How would you design a nanobody against the helical face of the exodeoxyribonuclease 7 small subunit?

The chemical problem here is a mixed surface. The target is the small subunit of exodeoxyribonuclease 7, a bacterial enzyme that degrades single-stranded DNA. The site combines a loose N-terminal tail with neighbouring helices, and it offers lysines, glutamates and many glutamines, with only small greasy patches between them. A binder has to pair charges, satisfy polar groups and still bury some hydrophobic surface. The structures and the outcomes below are both computed; nobody has measured binding, so treat every verdict as a prediction.

Target sequence: MAKTFEEMMQQLESIVKALDDEQVSLEKSIELYEQGVKLSQACQVKLTEAEEKITKLNSTEETTNE
Starting nanobody: QVQLVEYGGGSVQAGGYLRLSCVASGSVSIIEWMGWYRQAPGKERELVASINSLGIANYADSVKGRFTISRDNAKNTVYLQMNSLKPEDTAVYYCAAEVDLAGALDYWGQGTQVTVSS

Co-folded model of the target and the binder:
């Protein structure tokens, strides 16, 4: 079972806010940034899957152009 | 492999409090995200609260100000303090864990029942 896109986005927002609104140590900032990158990549996978589904729905519209 | 076991469920009157714990055991050294989901009969599972390895917490709007999540990294344990409980908080509460933030919820507890009476 997987986290939803919305759950991941809420977590990412909290990480970004923590990086922006606090006087965090450099070490903690690096760890938060790394977690943000992982979450962004997971979100991108969800978006790519959605794009592929949309592309398949539209694939019969191919080929009248060059 | 990680095992999650929930403790602390039970029955209370509205306005009461409960504290849940979830203990993780196994060969995993760091769990980057742990969370509590709940599911009432006939309803979809919902994320209630979560916390990352650095203590950054998130909450569902329906529980903000009433529930507090915390964790003890040395024990791989997450806690949910539930105050000002309402009948609509009645559900089975599940602990879940994500080891590497890849979006997969690989590990789940068996669940613990929380019942809040009027």
């Amino acid at each position: 079972m997987a986290k939803t896109f919305e759950e991941m986005m809420q977590q990412l927002e909290s990480i970004v806010k923590a990086l922006d609104d606090e006087q965090v140590s450099l070490e903690k900032s690096i760890e938060l940034y790394e977690q943000g990158v992982k979450l962004s990549q997971a979100c991108q996978v969800k978006l790519t899957e959605a794009e592929e589904k949309i592309t398949k729905l539209n694939s019969t519209e191919e080929t009248t152009n060059e | 492999q990680v095992q999650l076991v929930e403790y602390g469920g039970g029955s209370v009157q509205a306005g009461g409090y409960l504290r849940l714990s979830c203990v993780a055991s196994g060969s995993v050294s760091i769990i980057e995200w742990m969370g509590w989901y709940r599911q009432a009969p006939g309803k979809e599972r919902e994320l209630v609260a979560s916390i990352n390895s650095l203590g950054i917490a998130n909450y569902a709007d329906s529980v903000k100000g009433r529930f507090t999540i915390s964790r003890d990294n040395a024990k791989n344990t997450v806690y949910l303090q539930m105050n000002s409980l309402k009948p609509e908080d009645t559900a089975v509460y599940y602990c879940a864990a994500e080891v590497d933030l890849a979006g997969a919820l690989d590990y789940w507890g068996q669940g613990t029942q929380v019942t809040v009476s009027s």

Numbering runs sequentially along each chain, so it won't match the usual antibody schemes. In the starting model, the binder's CDR1 placed Glu32 in a salt bridge with target Lys38, and Trp33 against target Lys3 and Gln11. CDR2 ran along the helices, with Asn52 on Gln35, Leu54 on Glu31 and Leu32, Ile56 on Ser14 and Ala18, and Asn58 on Gln10 and Ser14. CDR3 covered the tail and Lys38, with Glu98 in a salt bridge to Lys3. Each round below is compared with the incumbent, meaning the best design so far.

Round 1 was D100L, in CDR3. It was predicted to impair binding, so the starting design stayed the incumbent. Asp100 made only marginal contact with target Lys38, and the mutant gave no dependable pose to compare. A plausible reason is that leucine removes a negative charge near a lysine.

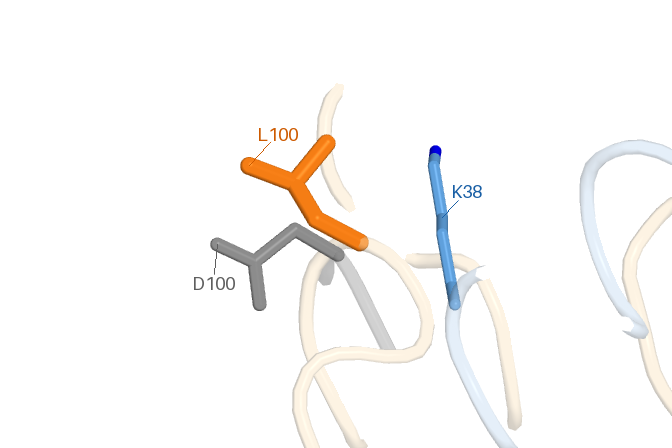
D100L laid onto the earlier design's pose, with the old side chain in gray, the new one in orange and target Lys38 in blue. Throughout, dashed lines are the polar contacts of just the one model drawn; the text counts only contacts that most of the models share.

Round 2 was N52Q/L54F/D100F, two CDR2 mutations and one in CDR3. Binding was predicted to be much worse, and the incumbent stood. Asn52 had hydrogen-bonded to and packed against target Gln35, while Leu54 covered Glu31 and Leu32. All three replacements are larger, so crowding is possible, but without a trustworthy pose the blame can't be divided among them.

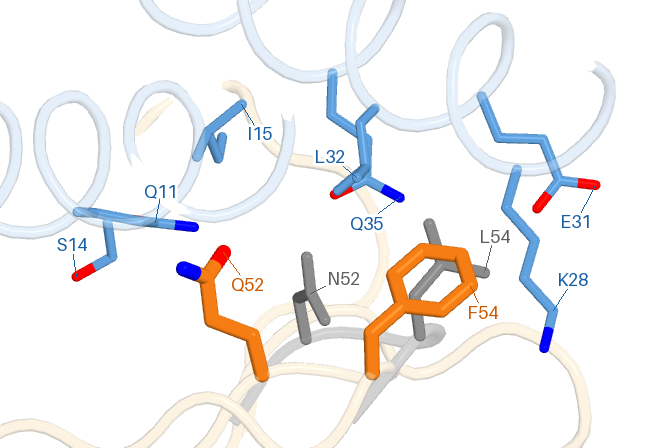
L54F and N52Q beside target Gln11, Ser14, Ile15, Lys28, Glu31, Leu32 and Gln35.

Round 3 was W33Q, in CDR1. This one was predicted to be severely damaging and was dropped. Trp33 had rested on target Lys3 and Gln11 and hydrogen-bonded to Gln11. Glutamine is polar enough to hydrogen-bond but lacks the broad aromatic surface, which may be why the mutant's placement could not be predicted reliably.

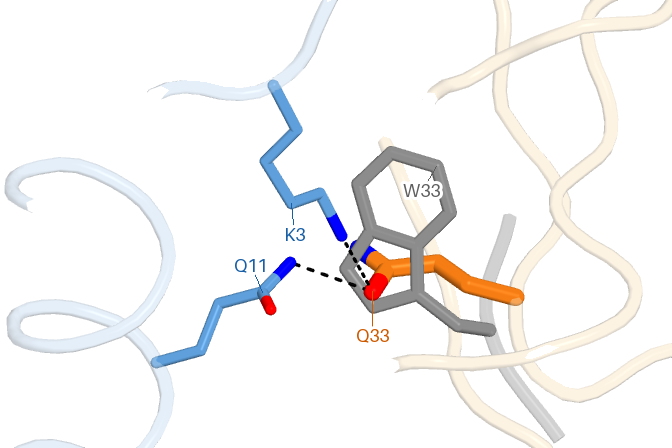
W33Q beside target Lys3 and Gln11.

Round 4 was W33L, at the same CDR1 position. It too was predicted to diminish binding greatly, leaving the incumbent unchanged. Leucine is the reverse case: it is greasy, but it is smaller than tryptophan and cannot hydrogen-bond to Gln11. Again the model settled on no clear arrangement, so the explanation is only an inference from what was lost.

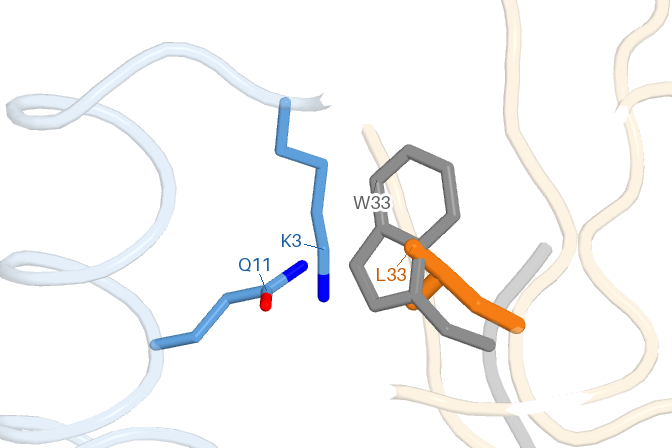
W33L beside target Lys3 and Gln11.

Round 5 was E32M, also in CDR1. It was inferior by the score, and the starting design remained in place. Glu32 had formed a salt bridge with target Lys38. Methionine has similar bulk but no charge, so the likely cost is that pairing, although the mutant's own contacts could not be read with any confidence.

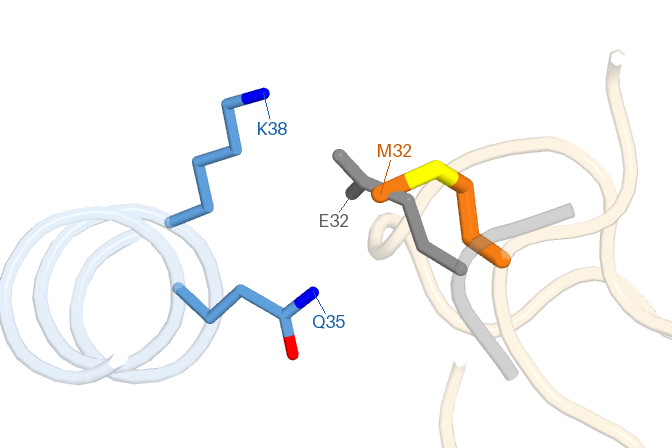
E32M beside target Gln35 and Lys38.

Round 6 was G103T, in CDR3. It was predicted to improve binding and became the new incumbent. Gly103 had shared a backbone-to-backbone hydrogen bond with target Lys3, and Thr103 made no lasting contact at all. The gains came from its neighbours: Asp100 formed a salt bridge with Lys38, Leu101 reached Leu39, and Ala102 packed against Lys38. In exchange, Leu105 lost its contacts with Met1 and Ala2, and Tyr37 lost its packing on Glu7. Threonine is bulkier and less flexible than glycine, so it may have favoured a more useful loop shape.

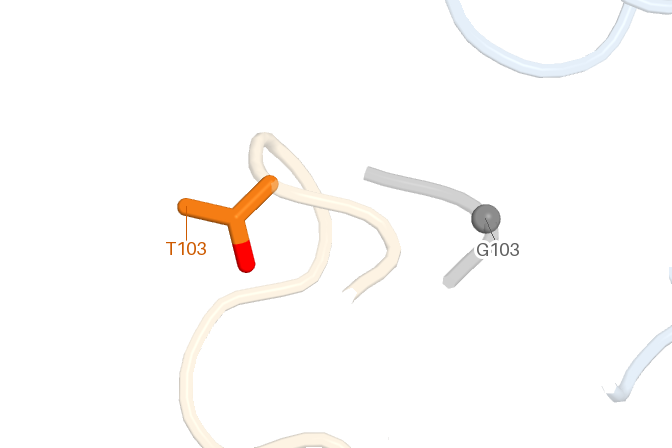
G103T with the old binder laid onto the new pose; no target residue is close enough to be drawn.

Round 7 was L54T, in CDR2. It was predicted to bind far worse, so the G103T design held its place. Leu54 had been lying across target Lys28, Glu31 and Leu32. Threonine is smaller and less greasy, and may have covered that patch poorly in this setting; no reliable pose was available to check.

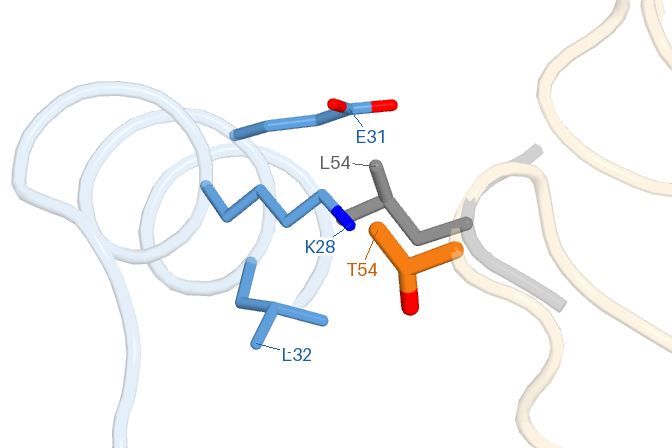
L54T beside target Lys28, Glu31 and Leu32.

Round 8 was I56R, another CDR2 mutation. The prediction was a large loss of binding, and the mutation was rejected. Ile56 had packed on target Ser14. Arginine is long and charged, a probable mismatch for a spot that had held a compact hydrophobic side chain, though its actual position remained unresolved.

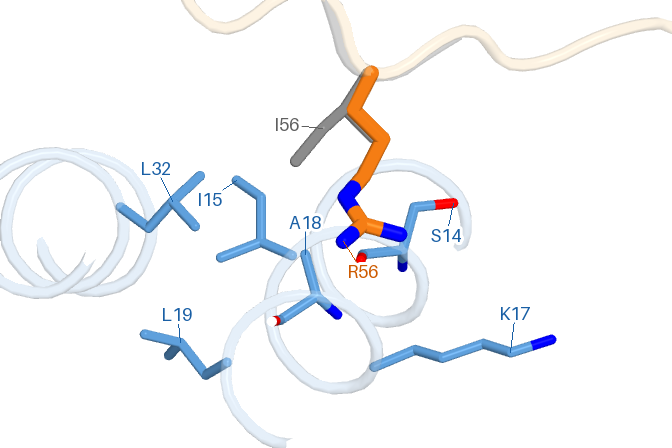
I56R laid onto the earlier design's pose, with target Ser14, Ile15, Lys17, Ala18, Leu19 and Leu32.

Round 9 was D106F, near the end of CDR3. It was predicted to be tolerated, with essentially no change, so the incumbent was kept. Asp106 had touched target Ala2, and Phe106 touched both Ala2 and Lys3. The extra packing evidently brought no predicted benefit, and the contacts don't say why.

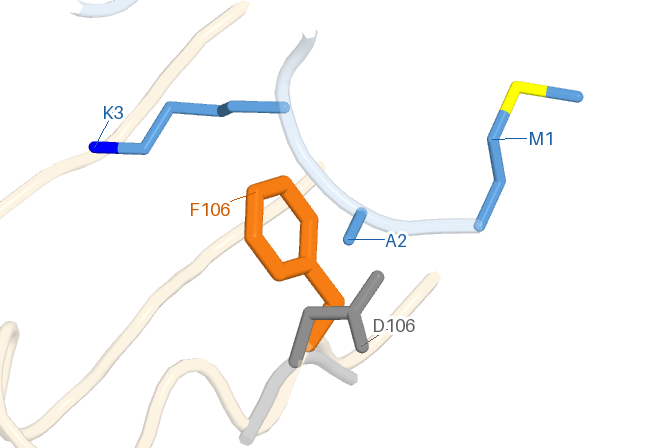
D106F beside target Met1, Ala2 and Lys3.

Round 10 was N52L/I56V/A102L/D106F, spread over CDR2 and CDR3. Together they were predicted to impair binding, and the G103T design stayed ahead. Leu52 gave up Asn52's hydrogen bond to target Gln35 and packed on Ile15 instead. Val56 touched Ser14 and Ala18, Leu102 reached Lys38 and Gln41, and Phe106 covered Met1, Ala2 and Lys3. Packing increased, yet the prediction worsened. The lost hydrogen bond may have mattered, but the group can't prove it.

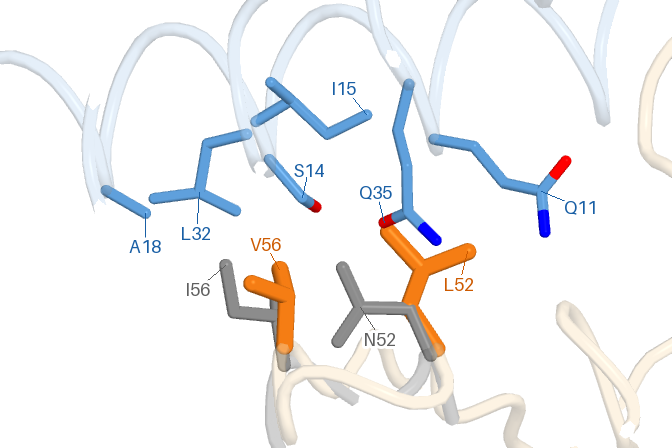
I56V and N52L beside target Gln11, Ser14, Ile15, Ala18, Leu32 and Gln35.

Round 11 was I56M/N58K/L101F/D106N, again across CDR2 and CDR3. It was predicted to be highly damaging, and nothing was carried over. Before the change, Asn58's side chain had hydrogen-bonded to Ser14 and to the backbone of Gln10 on the target, while Leu101 had packed on Gln35, Lys38 and Leu39. Those contacts were put at risk together, and with no dependable pose the individual effects stay unknown.

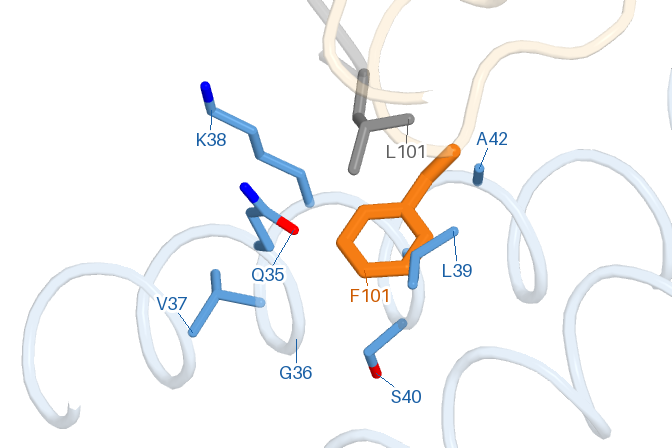
L101F laid onto the earlier design's pose, with target Gln35, Gly36, Val37, Lys38, Leu39, Ser40 and Ala42.

Round 12 was D106L, back in CDR3. It was predicted to be advantageous and replaced the incumbent. Asp106 had touched only target Ala2, whereas Leu106 packed on Ala2 and Lys3. A greasy side chain probably suits Ala2 and the carbon chain of Lys3 better than an acid does. Phenylalanine had reached the same two residues without a gain, so contacts alone don't explain leucine's edge.

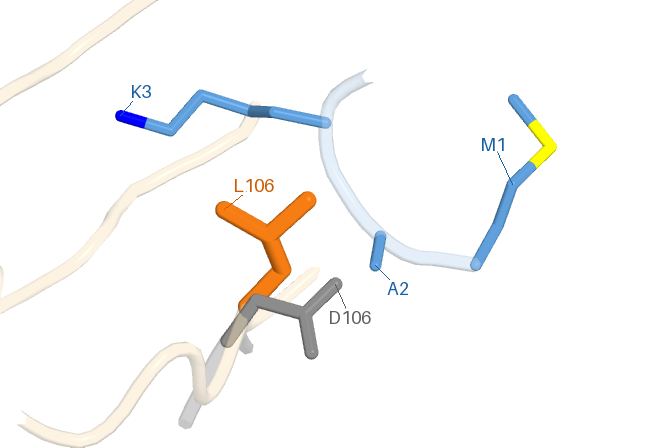
D106L beside target Met1, Ala2 and Lys3.

Round 13 was A102R, in CDR3. Predicted binding was practically level, so the D106L design was retained. Both Ala102 and Arg102 packed on target Lys38. Around them, Ala104 gained a backbone-to-backbone hydrogen bond with Lys3 and packing on Met8, while Asp100 lost its salt bridge with Lys38 and Leu106 lost Ala2. Those gains and losses may simply have offset one another.

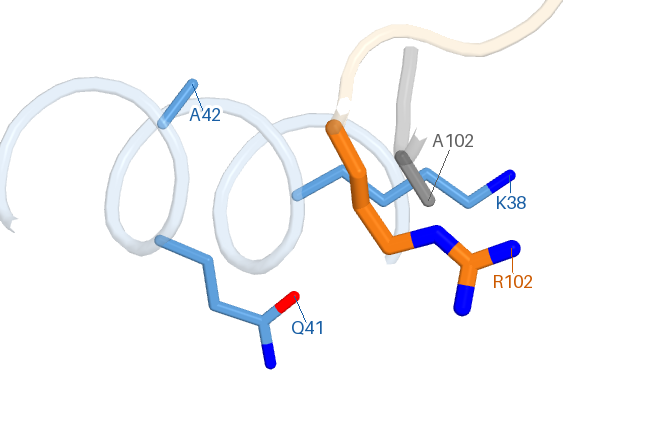
A102R beside target Lys38, Gln41 and Ala42.

Round 14 was L54T/I56V/N58I/A104N, three CDR2 mutations and one in CDR3. The set was predicted to boost binding and became the incumbent. Thr54 kept contact with target Lys28, Glu31 and Leu32, and Val56 stayed on Ser14. Ile58 traded Asn58's hydrogen bonds for packing on Gln10 and Gln11, while Asn104 had no lasting contact. Trp33 shifted from Lys3 to Ile15 and hydrogen-bonded to Gln35 rather than Gln11. L54T had looked very poor alone, so its effect appears to depend on its surroundings; which partner mattered is not isolated.

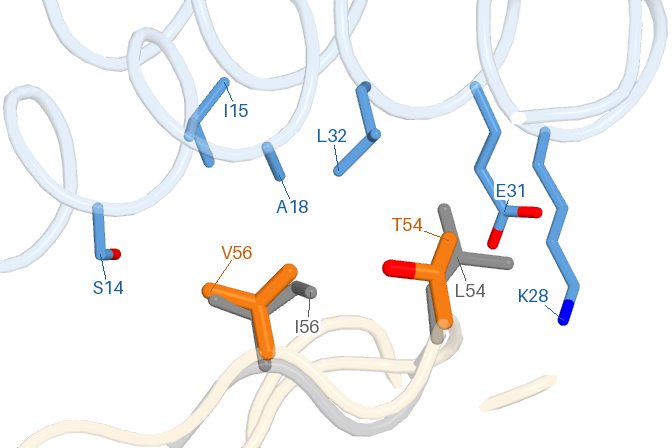
L54T and I56V beside target Ser14, Ile15, Ala18, Lys28, Glu31 and Leu32.

Round 15 was W33E/N52L/A102R, one mutation in each CDR. The trio was predicted to bind better and was adopted. Glu33 formed a salt bridge with target Lys3 and hydrogen-bonded to Gln11, replacing Trp33's contacts with Gln11, Ile15 and Gln35. Leu52 packed on Ile15 and Gln35, and Arg102 on Lys38 and Gln41. Ser50 also gained a hydrogen bond to Gln11, while Ser53 lost one to Glu31. The opposite charges of Glu33 and Lys3 offer a sensible partial reason, but the three mutations were not separated.

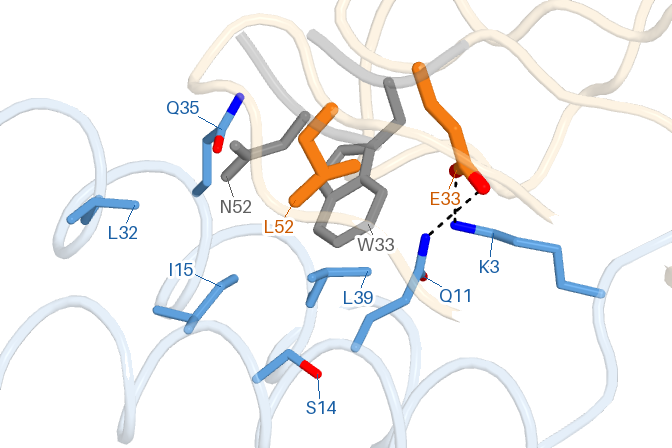
W33E and N52L beside target Lys3, Gln11, Ser14, Ile15, Leu32, Gln35 and Leu39.

Round 16 was L106R, in CDR3. It was predicted to diminish binding, and the incumbent survived. Leu106 had packed on target Ala2 and Lys3. Arg106 still packed on Lys3 and gained a salt bridge with Glu7, but it put like charges close together at Lys3, which may have outweighed the new pairing. Ser50's hydrogen bond to Gln11 and Asn104's packing on Ala2 also disappeared.

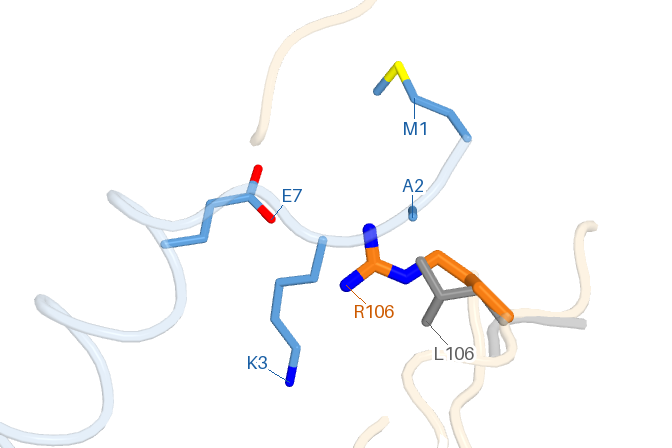
L106R beside target Met1, Ala2, Lys3 and Glu7.

Round 17 was V56K, in CDR2. It was predicted to be damaging, so the incumbent was unchanged. Val56 had packed on target Ser14 and Ile15; Lys56 lay against Ala18 and Leu32 instead, and the backbone hydrogen bond from Tyr59 to Gln10 was lost. A long, charged side chain seems a poor substitute for a compact greasy one here.

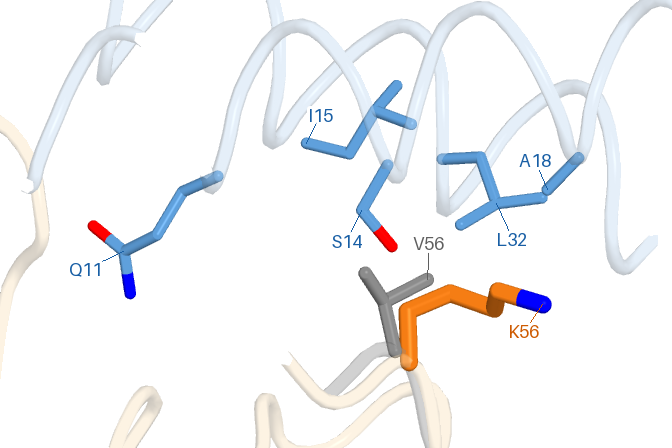
V56K beside target Gln11, Ser14, Ile15, Ala18 and Leu32.

The overall best was therefore the round 15 design, predicted to bind far better than the starting nanobody. It carries W33E/N52L/L54T/I56V/N58I/A102R/G103T/A104N/D106L.

Best design: QVQLVEYGGGSVQAGGYLRLSCVASGSVSIIEEMGWYRQAPGKERELVASILSTGVAIYADSVKGRFTISRDNAKNTVYLQMNSLKPEDTAVYYCAAEVDLRTNLLYWGQGTQVTVSS

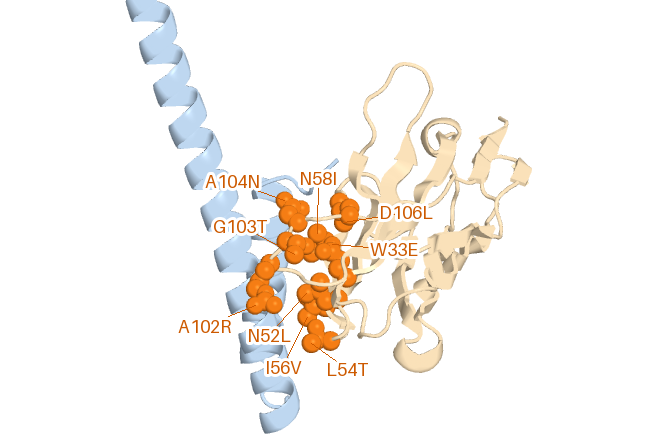
The whole final complex, with the target in pale blue, the binder in pale orange and the side chains that differ from the start as orange spheres.

So what does this target want? The predictions favor acids facing its lysines. Glu32 pairs with target Lys38, and swapping it for methionine was predicted to hurt. Glu98 pairs with Lys3 and was never varied. Glu33 also pairs with Lys3, but it was tested only alongside two other mutations; glutamine and leucine both did badly there in the original setting. Keeping Asp100 is also favored, since leucine was worse.

They favor compact, uncharged side chains on the small greasy patches. At position 56, isoleucine and valine both appeared in incumbents, while arginine and lysine each lowered the prediction alone. At 106, leucine beat aspartate, phenylalanine merely matched aspartate, and arginine was worse than leucine. Leu101, resting on Gln35, Lys38 and Leu39, looks worth keeping, though phenylalanine was tried there only within a failed group.

Other positions depend on context. Leu52 appeared in both a losing and a winning group, and Thr54 failed alone but was accepted with partners. Ile58 and Asn104 arrived in a winning group, so their separate value is unknown. Arg102 was neutral alone. Thr103 helped without touching the target, a reminder that loop shape can matter as much as contact.

What to avoid, on these predictions, is positive charge at 56 or 106, loss of the acid at 32, and judging a mutation by how much packing it adds.